An arginine-rich helical surface poses an awkward chemical problem: a binder must cover the nonpolar side chains scattered across it while accommodating the charges around them. The target here, an HPF/RaiA family ribosome-associated protein from Burkholderiales, presented such a surface to a 78-residue minibinder. All structures and outcomes were computed, and none was checked by experiment.

Target sequence: MQVLFKPRHPQAIDLREMTERRVRFVLRRLGQTIPRAEIQMSDVNGPRGGADKRCQVALHTDGLRPVVVSSAAGDWRTALDDALARAARFLLRLRRRSTDSRRLRQRPIQYEL

Starting binder: PVSDRAERRGQRRLRRAIERLIDELAPGLSAEQKDEVRFEALVRLVLALSDEELANFRVTEDVRAEVARVIREVEASQ

In silico complex, binder last:
Amino acid sequence: MQVLFKPRHPQAIDLREMTERRVRFVLRRLGQTIPRAEIQMSDVNGPRGGADKRCQVALHTDGLRPVVVSSAAGDWRTALDDALARAARFLLRLRRRSTDSRRLRQRPIQYEL
Amino acid sequence: PVSDRAERRGQRRLRRAIERLIDELAPGLSAEQKDEVRFEALVRLVLALSDEELANFRVTEDVRAEVARVIREVEASQ
Repeated sequence: MQVLFKPRHPQAIDLREMTERRVRFVLRRLGQTIPRAEIQMSDVNGPRGGADKRCQVALHTDGLRPVVVSSAAGDWRTALDDALARAARFLLRLRRRSTDSRRLRQRPIQYEL
Repeated sequence: PVSDRAERRGQRRLRRAIERLIDELAPGLSAEQKDEVRFEALVRLVLALSDEELANFRVTEDVRAEVARVIREVEASQ
């Protein structure tokens, strides 16, 4: 699995190692083979400040389109974690055909790879 | 069907609950350790909860136990 990190701001450059670790952690827990993940971090200068750190997660599956999620927060770590969590939920919904995942399932260590 | 807005609100509530649980269960963790617990617990719980459980998120025994388990794993790796 290839992780491509694209810092679009000088202050995001040092986040590469943390970003790659967190992406691999999430994908390992999903148990799904994703050939390539792209992570872009940028600063969005809108008309007002606040949550201006953006993280885009693009997961390239064997399907026709990548799964793309973008989140903004006051810092890139929070934006990354939010985007990864949302991307993970989206992939679970794409795979699900039954309702057995509606409640917490009791399996020991069920999301280790 | 659960709306995207409801799910994002539930995810924020989950994140905040994890932060409170860390402060309650392991106030002595370093900032780096707390950050790692926060991330790992978020991922595990986001993957374990149903759409409805996330949208209507509340701290249950299972949620509390999962956060405690992640804390122990992070402590053991340090």

## Variant 1: F to D at position 39

Binder F39, in helix 2, lay against target R22, F25, V26 and D81. Aspartate was predicted to be neutral relative to the starting design. The binder adopted another pose, with D39 touching target L92 and forming a salt bridge to R96. These new contacts may have offset the loss of the ring.

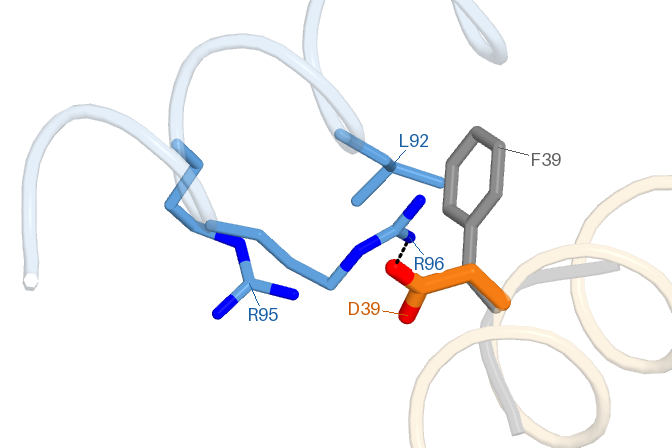
F to D at position 39 near target L92, R95 and R96, with the old binder overlaid on the new pose (old side chain gray, new orange, target residues blue). Throughout, dashed lines are the polar contacts of just the one model drawn; the description keeps to bonds found in a majority of the models.

## Variant 2: Q to V at position 11

In helix 1, binder Q11 only grazed target D82, A85 and R86. The substitution was predicted to be harmless. Valine rested against D82 and R86, and binder D4 gained a salt bridge to target R86 while binder D51 lost one to R96, suggesting a roughly even trade.

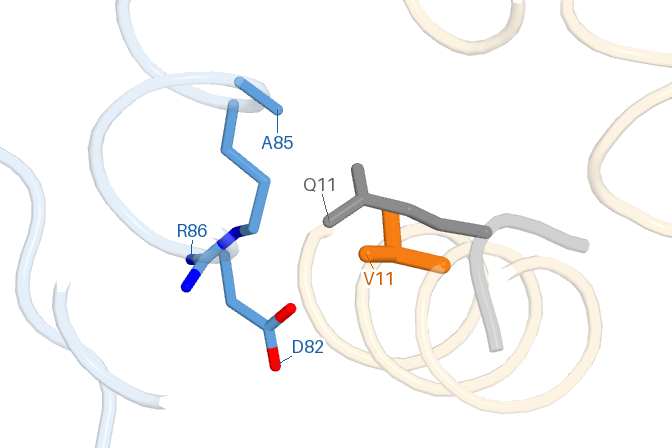
Q to V at position 11, with target D82, A85 and R86.

## Variant 3: D to Q at position 62

Binder D62, in helix 4, had no persistent contact with the target. Glutamine gave neither a better nor a poorer predicted binder. It also found no partner, so the charge at this position probably mattered little.

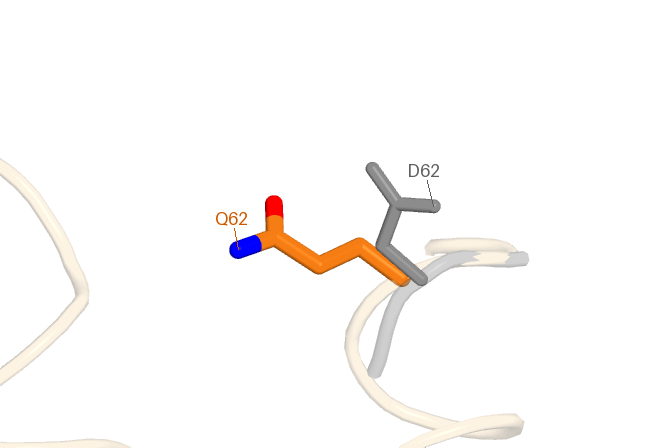
D to Q at position 62, with the old binder overlaid on the new pose and no target residue near enough to draw.

## Variant 4: L to H at position 42

Binder L42 leaned from helix 2 onto target D81 and A85. Histidine was predicted to be neutral. The more polar ring merely brushed A85, which suggested that leucine's contacts were dispensable.

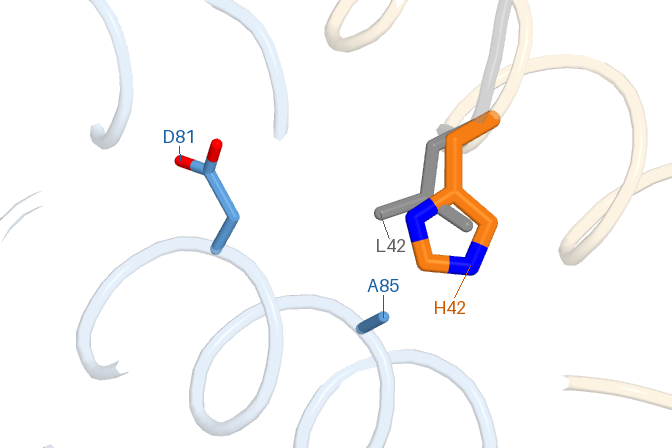
L to H at position 42, beside target D81 and A85.

## Variant 5: V to L at position 46

Further along helix 2, binder V46 touched target A85 and R89, and its backbone hydrogen-bonded to R89. Leucine made a poorer predicted binder. All those contacts survived, while binder L47 lost target R29 and binder D51 lost R96. Both losses had been tolerated in variant 2, so the contacts did not explain the result.

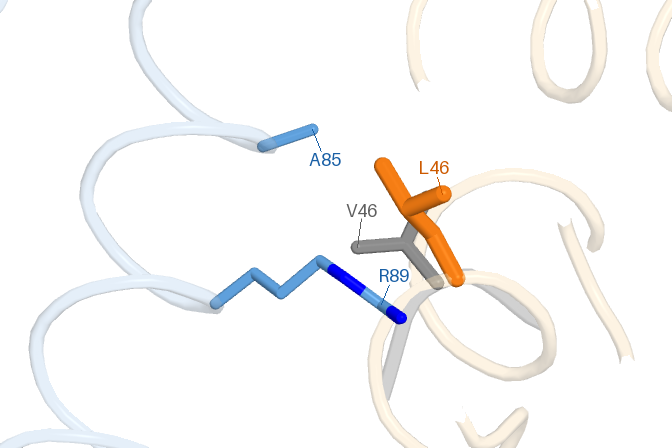
V to L at position 46, with target A85 and R89.

## Variant 6: D to E at position 51

From helix 3, binder D51 formed salt bridges with target R89 and R96. Glutamate was predicted to be harmful. It made neither bridge and only skimmed R89 and R93. With the charge unchanged, the likely cause was that the extra methylene misplaced the carboxylate.

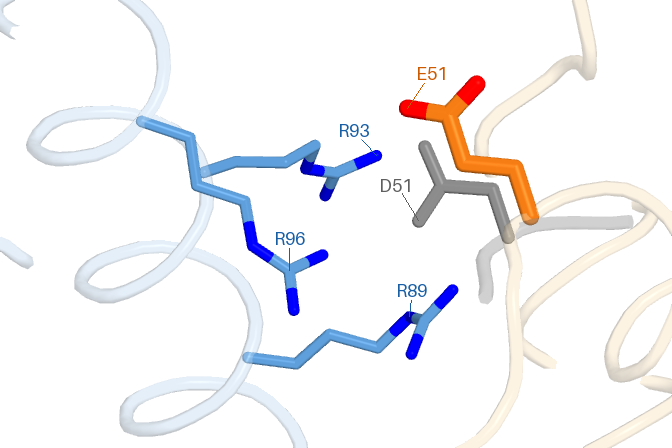
D to E at position 51, among target R89, R93 and R96.

## Variant 7: Q to A at position 11

Binder Q11 made only glancing contact with target D82, A85 and R86. Shortening it to alanine was predicted to be deleterious. A11 had no lasting target contact. Since valine had been tolerated, the position may have needed enough bulk to reach the target, whether polar or not.

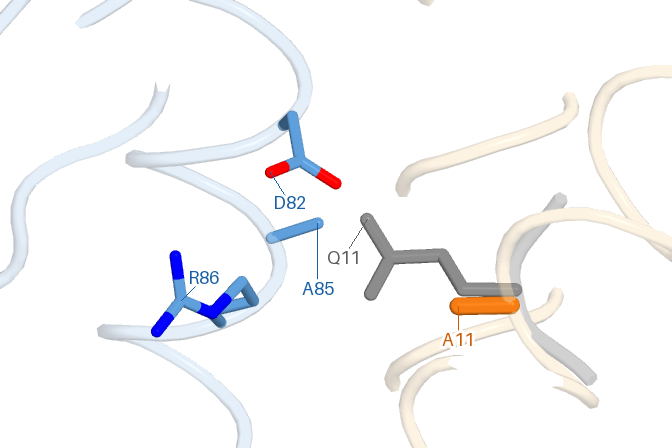
Q to A at position 11, with target D82, A85 and R86.

## Variant 8: L to R at position 47

Binder L47, in helix 2, nestled among target R29, L30, A88 and L92. With arginine, the design was a far poorer predicted binder. R47 hydrogen-bonded to the backbone of R29 and still touched L92, but lost L30 and A88. A positive charge probably suited this nonpolar patch badly, especially with target arginines nearby.

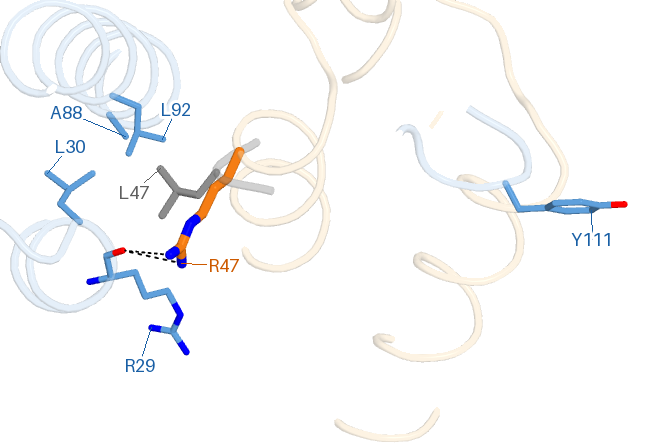
L to R at position 47, with target R29, L30, A88, L92 and Y111.

## Variant 9: L to Y at position 47

The same binder leucine, set among target R29, L30, A88 and L92, was next replaced by tyrosine. This was predicted to be harmless. Y47 kept all four contacts and added a hydrogen bond to the backbone of target V26. Its ring apparently supplied the nonpolar coverage that arginine had not.

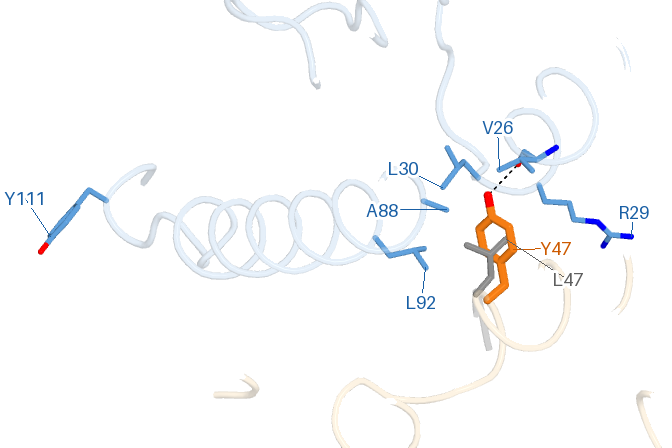
L to Y at position 47, with target V26, R29, L30, A88, L92 and Y111.

## Variant 10: F to M at position 39

The ring of binder F39 covered target R22, F25, V26 and D81. Methionine gave a comparable predicted binder. The pose changed, placing M39 against target R89, L92 and R93, so the result did not show that methionine could fill the ring's original place.

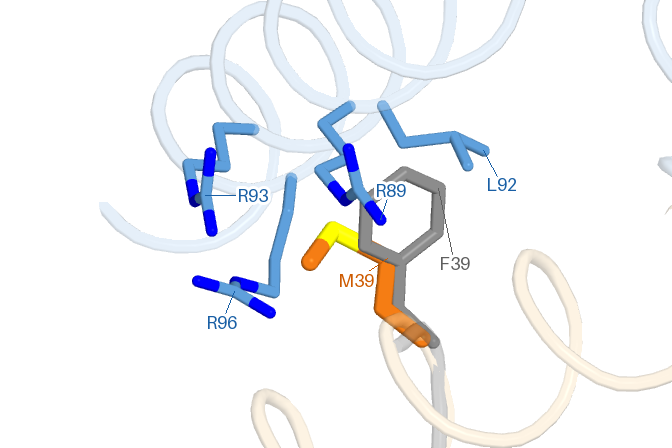
F to M at position 39 near target R89, L92, R93 and R96, with the old binder overlaid on the new pose.

## Variant 11: R to Q at position 8

Binder R8, in helix 1, touched target R86, bringing two positive charges together. Removing the binder's charge was predicted to be neutral. Q8 still touched R86, while binder L47 lost target L92. Any relief from repulsion was perhaps small or offset by that loss.

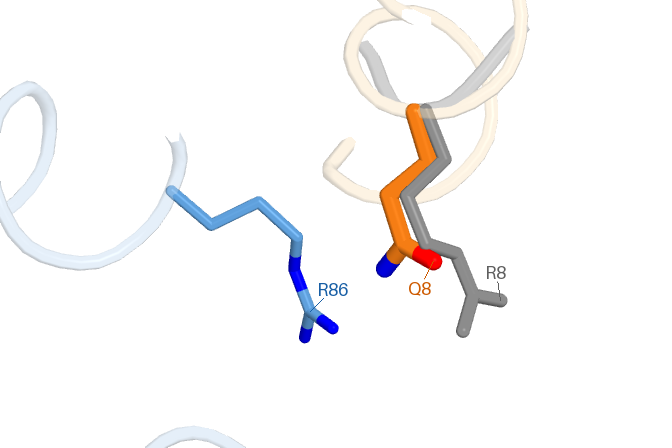
R to Q at position 8, beside target R86.

## Variant 12: F to N at position 39

Asparagine replaced the binder ring that contacted target R22, F25, V26 and D81. The result was a poorer predicted binder. In an altered pose, N39 touched only target L92. It may have compensated less well because it lacked both aspartate's salt bridge and methionine's broader packing.

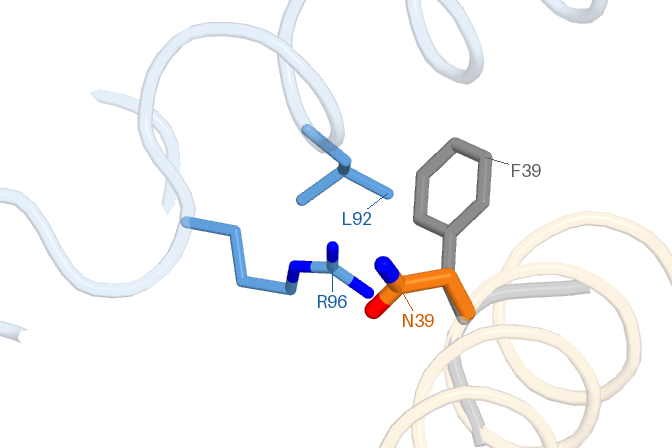
F to N at position 39 near target L92 and R96, with the old binder overlaid on the new pose.

## Variant 13: F to I at position 39

Binder F39, seated on target R22, F25, V26 and D81, was also exchanged for isoleucine. The substitution was predicted to be harmless. Again the binder moved, and I39 met target R89, L92 and R93, plausibly compensating as methionine had. No substitution up to this point was carried forward.

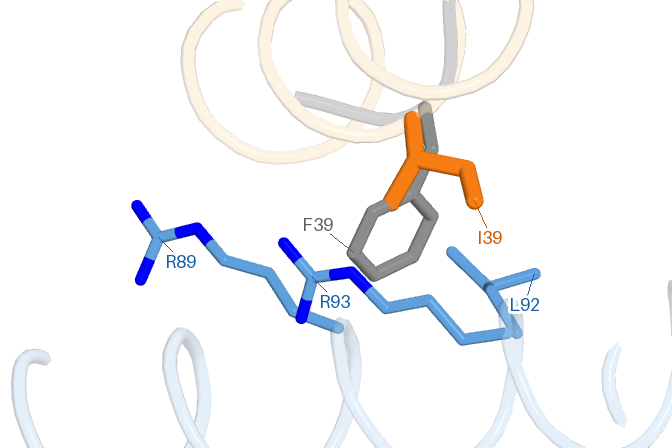
F to I at position 39 near target R89, L92 and R93, with the old binder overlaid on the new pose.

## Variant 14: V to I at position 43

Binder V43, in helix 2, rested on target F25 and V26. Isoleucine was predicted to be beneficial, and this variant became the best design so far. I43 kept both contacts and also reached target A85. The added carbon probably filled space between the target helices, outweighing the lost contacts of binder L47 with R29 and binder D51 with R96.

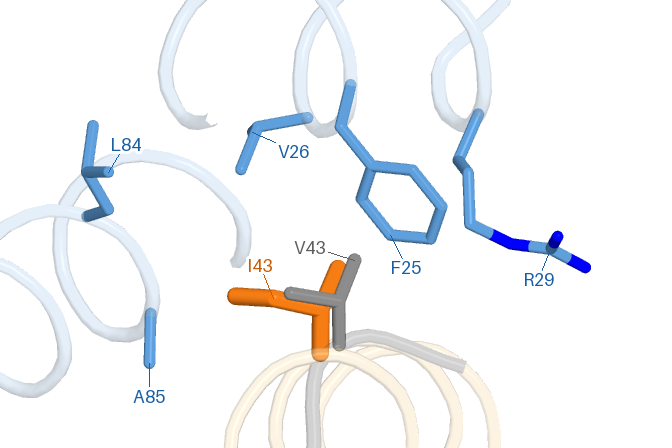
V to I at position 43, with target F25, V26, R29, L84 and A85.

## Variant 15: L to F at position 42

In the design carrying I43, binder L42 still touched target D81 and A85. Phenylalanine was predicted to be harmful and was not kept. It retained both contacts, but binder Q11 lost a hydrogen bond to the backbone of target D82, and binder L47 lost L30. Unlike the smaller histidine tolerated in the starting design, this ring may have disturbed neighboring contacts.

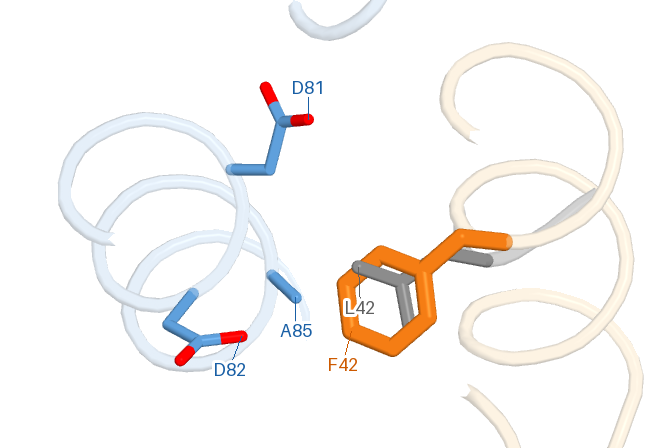
L to F at position 42, with target D81, D82 and A85.

## Variant 16: Q to E at position 33

Binder Q33, in helix 2, made no sustained target contact. Added alongside I43, glutamate was predicted to be helpful and was retained. E33 had no steady partner either, so contacts did not explain the gain. Longer-range attraction to the arginine-rich site was one possibility.

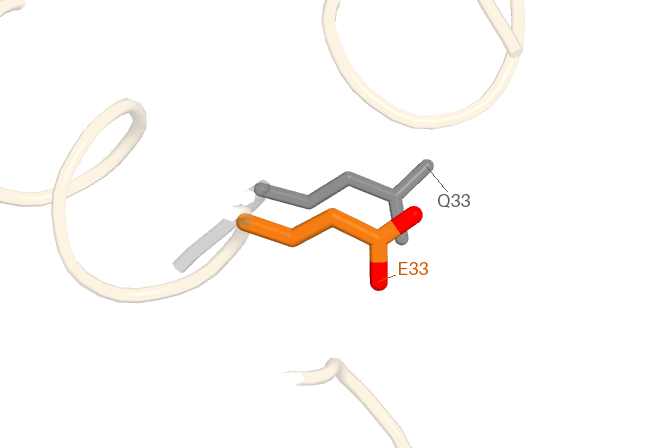
Q to E at position 33, with no target residue near enough to draw.

## The final design and the target's preferences

The best design overall combined V to I at position 43 with Q to E at position 33. It was a far better predicted binder than the start, with a confidently modelled interface.

Final binder: PVSDRAERRGQRRLRRAIERLIDELAPGLSAEEKDEVRFEALIRLVLALSDEELANFRVTEDVRAEVARVIREVEASQ

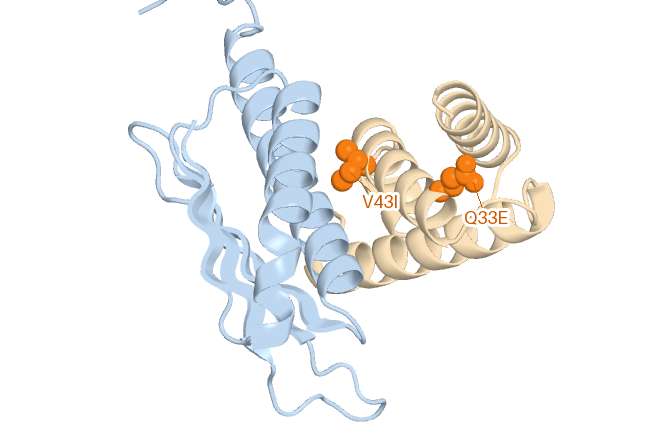
The final complex, with the target pale blue, the binder pale orange and the substituted side chains E33 and I43 as orange spheres.

The predictions favored a nonpolar face on binder helix 2: isoleucine at 43 spanning target F25, V26 and A85, valine at 46 against A85 and R89, and leucine or tyrosine at 47 over L30, A88 and L92. Among the residues tried at binder position 39, only phenylalanine preserved the pose, although several alternatives were predicted to be neutral.

Around that face, the favored design paired binder acids with target arginines: E7 and D51 with R89 and R93, D35 with R22 and R77, and E36 with R22. The predictions also favored glutamate at binder position 33 and aspartate over glutamate at 51. They argued against alanine at 11, asparagine at 39, phenylalanine at 42, leucine at 46 and, most strongly, arginine at 47.